Reading mutations in a nanobody against bile acid 7-alpha dehydratase

The surface this nanobody covers on bacterial bile acid 7-alpha dehydratase consists of an exposed strand, the helix that follows it, and a loop near the end of the chain. The reported gains, losses and neutral effects, like the structures behind them, are all computational estimates rather than measurements.

Target sequence: MKTLLRKPSGNTLENVTDKFSIKELIEFERFCRDNSQWEEMKKCFAENSTVTISWFKGSGHGFVDASSKMETYAPHKLFDTLVWLNNDKAVAITMATIQIRQEIQGHLLELQSDVKLLYKTQKINGLWSIISMEGIYEKDALIPVSPSDGIIIPKEEIAKFRPSYANMSYALSKSGYTVDVNLPGIDKPESVAKLYQESEEWLNS

Starting nanobody: QVQLVETGGGLVQPGGSLRLSCTASGFTFSYFDMTWYRQAPGKQRELVAVINHLGNSTNYTDSVRGRFTISRDNTKNMVYLQMNSLKPEDTAVYYCNVFGRNSWGQGTQVTVSS

Modelled complex:
Amino acid sequence: MKTLLRKPSGNTLENVTDKFSIKELIEFERFCRDNSQWEEMKKCFAENSTVTISWFKGSGHGFVDASSKMETYAPHKLFDTLVWLNNDKAVAITMATIQIRQEIQGHLLELQSDVKLLYKTQKINGLWSIISMEGIYEKDALIPVSPSDGIIIPKEEIAKFRPSYANMSYALSKSGYTVDVNLPGIDKPESVAKLYQESEEWLNS
Amino acid sequence: QVQLVETGGGLVQPGGSLRLSCTASGFTFSYFDMTWYRQAPGKQRELVAVINHLGNSTNYTDSVRGRFTISRDNTKNMVYLQMNSLKPEDTAVYYCNVFGRNSWGQGTQVTVSS
Repeated sequence: MKTLLRKPSGNTLENVTDKFSIKELIEFERFCRDNSQWEEMKKCFAENSTVTISWFKGSGHGFVDASSKMETYAPHKLFDTLVWLNNDKAVAITMATIQIRQEIQGHLLELQSDVKLLYKTQKINGLWSIISMEGIYEKDALIPVSPSDGIIIPKEEIAKFRPSYANMSYALSKSGYTVDVNLPGIDKPESVAKLYQESEEWLNS
Repeated sequence: QVQLVETGGGLVQPGGSLRLSCTASGFTFSYFDMTWYRQAPGKQRELVAVINHLGNSTNYTDSVRGRFTISRDNTKNMVYLQMNSLKPEDTAVYYCNVFGRNSWGQGTQVTVSS
């Protein structure tokens, strides 16, 4: 069964209301991060929730705390959120570009990383909450903000990392973060397929 | 301020055992996955073990699987590494850390020598 590769179904009145609530929850969570609304961001995550992304692995509340301590502002562009709903459980996939400005070797650079964020959500006491968030990495670029900058980063420094998030991995390592090398990415299609399969199994359980 | 203090290292003969401890303070310990790393002289620091924030999922590098056991006590803000069947190649400085964090303390020296 390949539910997450098919158009979401079930647009009854009740389901449309739930799908809207889930989309708003997911998008509000990223909005909270981008606008430093840490207490509201924390309320989006269930108490036993988890987050697994390139620079963080732990509880959802821990992710909020860790996010509040990052020194750079990293606004997200969100494009679409698709929701697969089954009663009180849903999988939501948000297409996003992560945009981080960071000084490297005295030059201001912008990281643009295209990702999918896969959320598992559950209705708890009548309210939808995030149970887990996982990153699926696609491609990225690291770009001088000023076109006249002459910064050169040797190719071998980037090539140490996985192609789907190599520039992000490089930038994170320069900001003092350890990079998780085992995340889902399109450079390892089996890793994406496995996450989709596990998420479908969770959704139908 | 995250503070992590490693203890329990020492000199041990091949086949022996040691238990490393890590005391955490300055953050909400139960929110974070925790790691042990080691660094042998002249080599890069390498991941040894990971334990999730709930303590119910672990993973190990292949060279220590079956010999080392990572555990945690969220009520005491402690993480442990039980090291059994020690080999000379396990000789290193051992560090605990929060997953994703790239700032390191002094660690604790483990020396396996006949």

Numbering is sequential along each chain. At the start, the binder's CDR1 loop lies along the strand: Y31 and D33 make backbone hydrogen bonds with target S59 and K57, and F32 packs on target F56 and G62. H53, in CDR2, rests against target T50, G58 and S59. In CDR3, F99 contacts target F56, K57 and D180, while G100 and N102 bond to the backbone of target T178 and G176. Every mutation is made in the binder and compared with the baseline, the best design so far.

Q: Would you estimate that H to S at position 53, with F to Y at position 99, strengthens, weakens or preserves binding?

A: Weakens it greatly, by this estimate. No reliable binding pose emerges. Serine removes the ring lying on the target strand, and tyrosine adds a hydroxyl near target F56, K57 and D180. This trial cannot separate their effects.

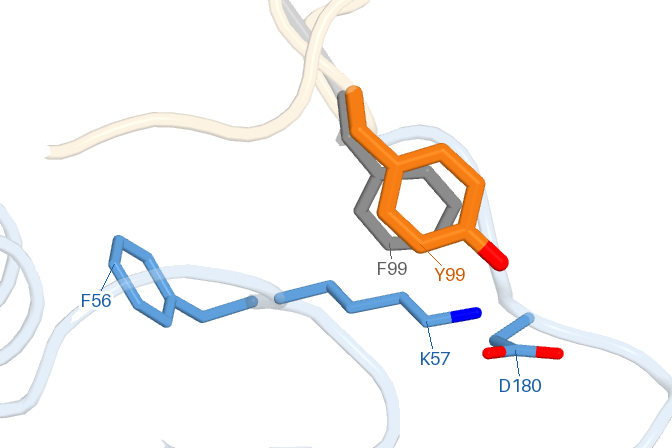
F to Y at position 99 near target F56, K57 and D180, with the old side chain gray, the new one orange and target residues blue. The close-ups each come from a single predicted structure, whose polar contacts are dashed; the discussion ignores those that don't recur across predictions.

Q: Do G to E at position 100 and N to I at position 102 make a better predicted binder?

A: No, a far worse one, with no dependable pose. Both original residues bond to the target loop through their backbones, so the new side chains may disturb how CDR3 lies against it.

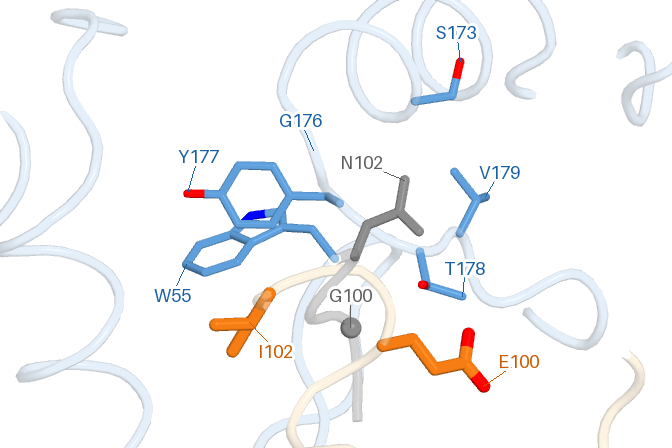
G to E at position 100 and N to I at position 102, with target W55 and G176 to V179.

Q: Is this binder improved by D to L at position 33 and G to R at position 100?

A: It appears not; predicted binding worsens sharply, and the placement becomes uncertain. Leucine removes a negative charge beside target K57, and arginine adds bulk and positive charge where glycine meets target T178. Either could be responsible.

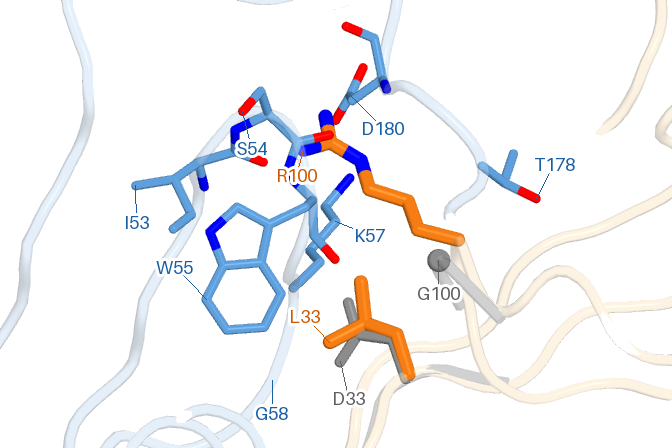
D to L at position 33 and G to R at position 100, with target W55, K57, T178 and D180.

Q: What is your best estimate for R to P at position 101: stronger, weaker or unchanged binding?

A: Much stronger, by this estimate, and this becomes the baseline. The arginine only grazes target G176 and T178, and the proline has no consistent contact. The gains lie nearby: binder N97 hydrogen-bonds to target T178, F99 packs on that same threonine, and G100 now bonds to the backbone of target W55. Proline restricts backbone rotation, so it may hold CDR3 in a shape that suits the site.

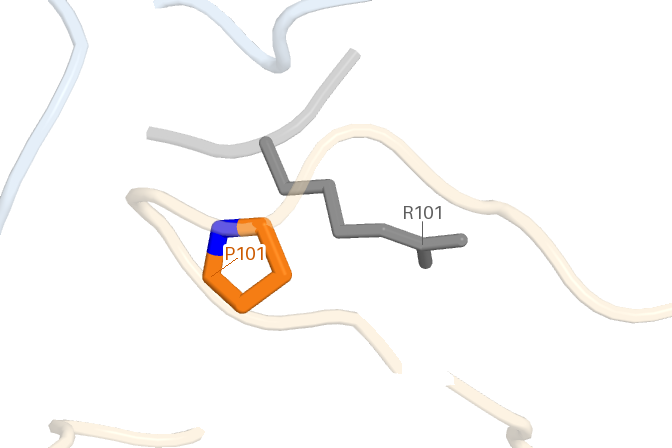
R to P at position 101, with no target residue close enough to be drawn.

Q: Does D to E at position 33 make a better binder in the prediction?

A: No, a far worse one. The aspartate packs on target K57 and bonds to its backbone, whereas the glutamate variant finds no convincing pose. The charge is unchanged, which suggests that length matters.

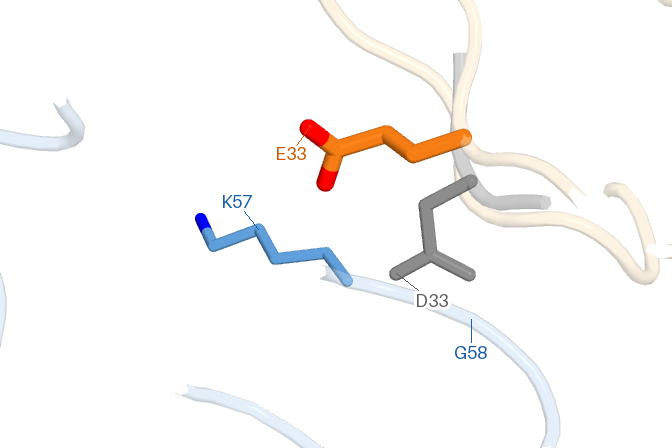
D to E at position 33, with target K57 and G58.

Q: Is the binder improved by D to N at position 33?

A: It appears not; predicted binding falls steeply, again without a trustworthy pose. Asparagine keeps roughly the size but drops the charge. Taken with glutamate, this suggests that the spot beside target K57 needs a side chain both short and acidic.

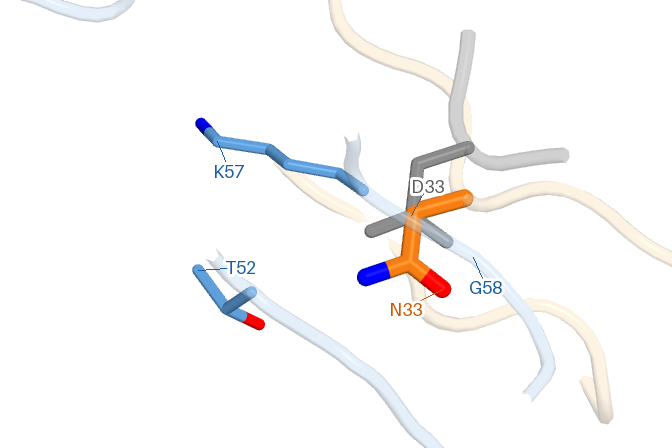
D to N at position 33, with target T52, K57 and G58.

Q: Would you expect Y to I at position 31 to strengthen, weaken or preserve binding?

A: Weaken it greatly, by this estimate. Tyrosine hydrogen-bonds to target S59 and packs on H61 and G62 in the helix. The isoleucine variant cannot be placed with confidence, perhaps because a branched side chain cannot cover the helix as a flat ring does.

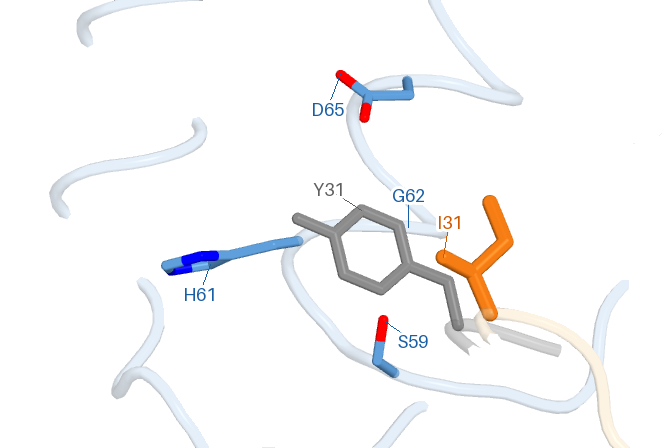
Y to I at position 31, with target S59, H61, G62 and D65.

Q: Does H to S at position 53, on its own, make a better predicted binder?

A: No, a far worse one, with no reliable pose. Histidine lies on target G58 and S59. Glycine leaves the strand's backbone exposed, and serine is probably too small to cover it.

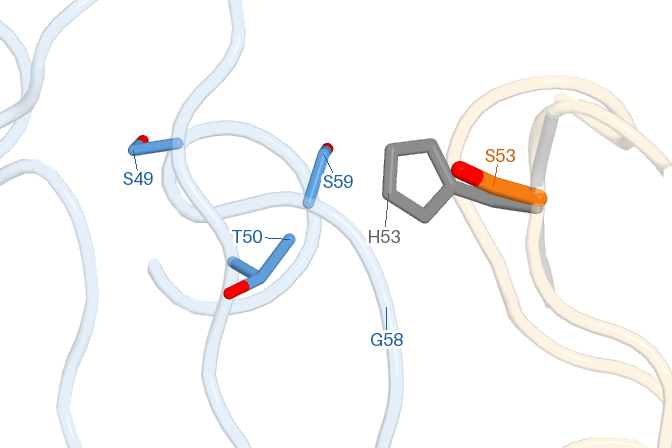
H to S at position 53, with target S49, T50, G58 and S59.

Q: Is the binder improved by G to L at position 100?

A: It appears not; predicted binding hardly changes, and the baseline stays. The backbone bond to target W55 goes, and leucine merely brushes target G176. Binder H53 and P101 gain packing on target T50 and Y177, while N102 trades several loop contacts for a backbone bond to target G176. Gains and losses seem to cancel.

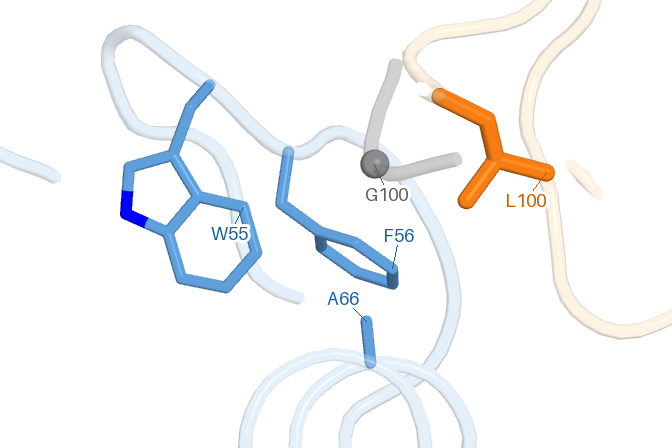
G to L at position 100, with target W55, F56 and A66.

Q: By your estimate, does H to T at position 53 strengthen, weaken or preserve binding?

A: Weakens it greatly, by this estimate, leaving the pose uncertain. Like serine, threonine is small and polar, and it probably cannot replace the ring over target G58 and S59.

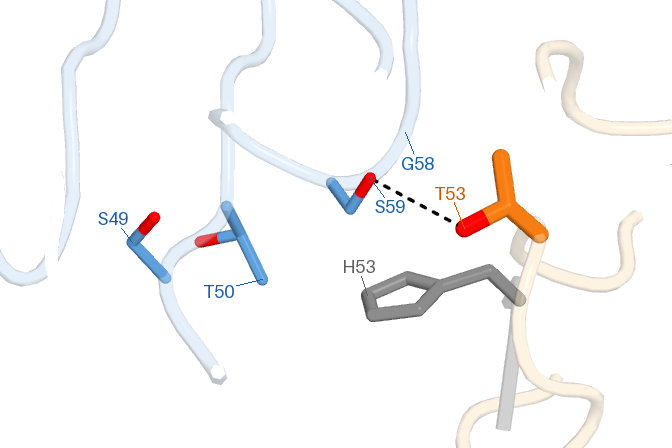
H to T at position 53, with target S49, T50, G58 and S59.

Q: Does F to N at position 99 make a better predicted binder?

A: No, a far worse one. Phenylalanine packs on target F56, K57, T178 and D180. Asparagine keeps only T178 and hydrogen-bonds to its backbone. That bond, and gains at binder H53 and N102, apparently cannot repay the lost nonpolar packing.

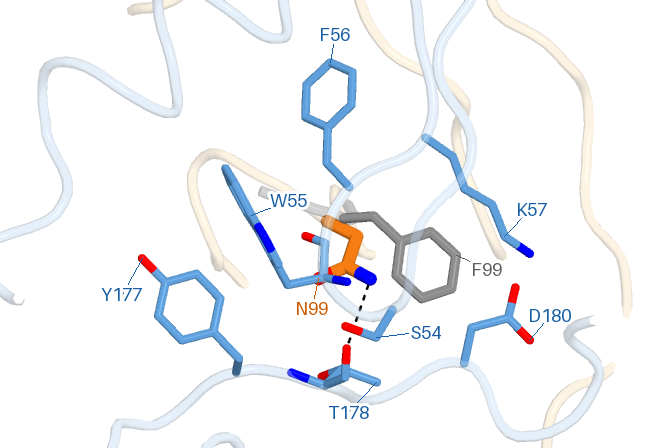
F to N at position 99, with target F56, K57, T178 and D180.

Q: Is the binder improved by F to Y at position 32?

A: It appears so; predicted binding improves, and the tyrosine joins the baseline. The ring stays on target F56 but leaves G62. Binder Y31 gains packing on target D65, P101 packs on Y177, and G100 bonds to the backbone of T178, although N102 loses a bond to S175. The added hydroxyl shows no hydrogen bond to the target, so the benefit may come from a shift in seating.

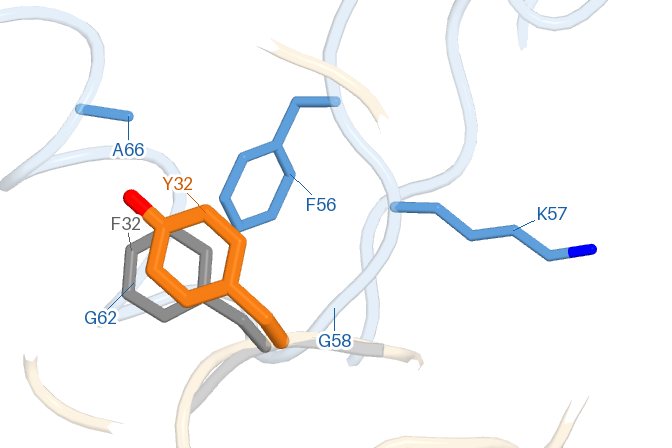
F to Y at position 32, with target F56, G62 and A66.

Q: Do you estimate stronger, weaker or unchanged binding from Y to Q at position 31?

A: Much weaker, by this estimate, with no credible pose. Tyrosine now packs on target G62 and D65 while bonding to the backbone of S59. Neither polar glutamine nor nonpolar isoleucine replaces it, which points to the ring's shape.

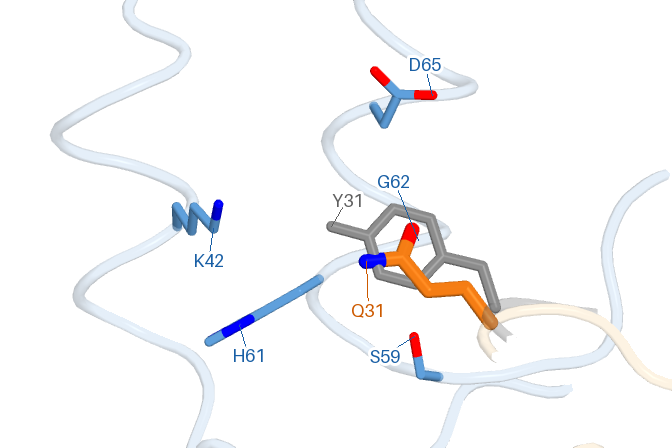
Y to Q at position 31, with target S59, H61, G62 and D65.

Q: Do F to L at position 99 and G to F at position 100 make a better predicted binder?

A: Yes, they do, and both enter the baseline. Position 99 keeps target K57 but exchanges T178, V179 and D180 for W55, F56 and Y177, aromatic neighbours that suit leucine. Position 100 loses its backbone bond to target T178 and only skims G176. Framework residue W104 now packs on and hydrogen-bonds to that threonine, while binder N102 loses its bond there. Neither mutation is tested alone, so the credit belongs to the pair.

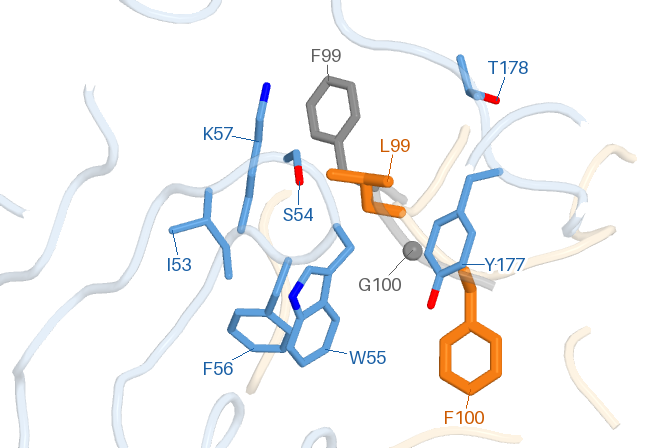
F to L at position 99 and G to F at position 100, with target W55, F56, K57, Y177 and T178.

Q: Is the binder improved by N to S at position 102?

A: It appears not; predicted binding worsens. Serine packs on target Y177 and T178 and hydrogen-bonds to the latter, but the backbone bond to target G176 disappears. That pairing may be worth more than the new contacts.

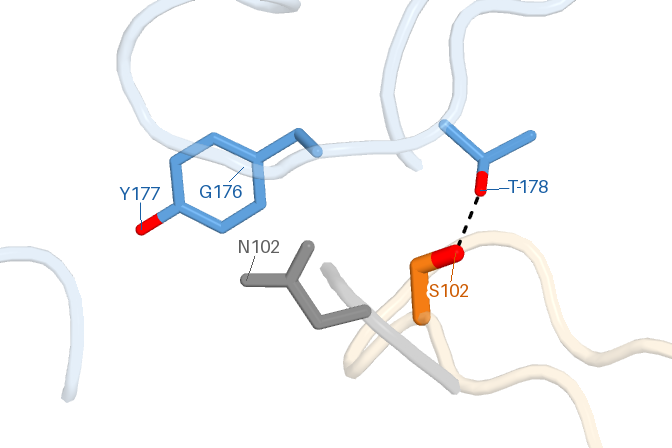
N to S at position 102, with target G176, Y177 and T178.

Q: What would you estimate for Y to R at position 32: is binding strengthened, weakened or preserved?

A: Greatly weakened, by this estimate. Arginine still packs on target F56, but binder Y31 loses target D65, and L99 slips from target Y177 to T178. These shifts hardly explain so large a drop; a flexible, charged side chain may simply suit F56 less well than a ring.

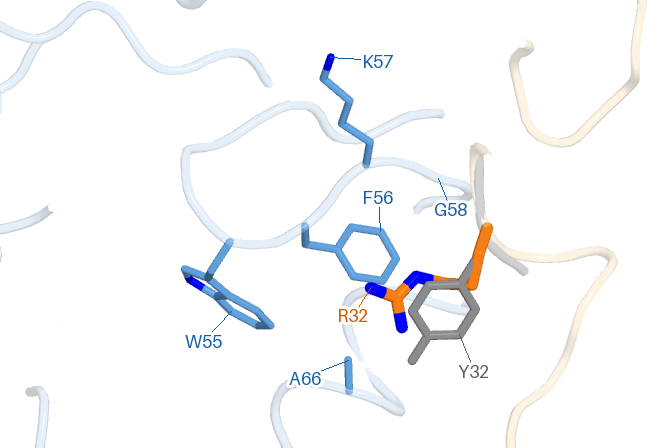
Y to R at position 32, with target W55, F56, K57 and A66.

The best design overall carries F to Y at position 32, F to L at position 99, G to F at position 100 and R to P at position 101. It is predicted to bind far better than the start, with a confidently modelled interface.

Final nanobody: QVQLVETGGGLVQPGGSLRLSCTASGFTFSYYDMTWYRQAPGKQRELVAVINHLGNSTNYTDSVRGRFTISRDNTKNMVYLQMNSLKPEDTAVYYCNVLFPNSWGQGTQVTVSS

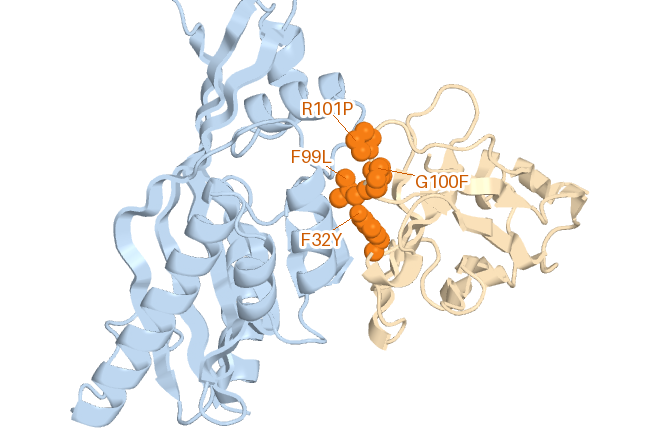
The whole final complex, with the target pale blue, the binder pale orange and the changed side chains as orange spheres.

Against this target, the predictions favor a binder that pairs its backbone with target K57 and S59 and covers the strand and helix with rings: tyrosine at binder position 31 over target G62 and D65, tyrosine at 32 on target F56, and histidine at 53 over target G58 and S59. Beside target K57, they favor aspartate at 33.

In CDR3, they favor a nonpolar residue at 99, best seen as leucine among target W55, F56 and Y177 together with phenylalanine at 100. Proline at 101 appears to shape the loop, asparagine at 102 keeps the backbone bond to target G176, and framework W104 engages target T178. The predictions argue against replacing the rings at 31, 32 and 53 with nonaromatic side chains, lengthening or neutralizing D33, and trading nonpolar packing at 99 for a hydrogen bond.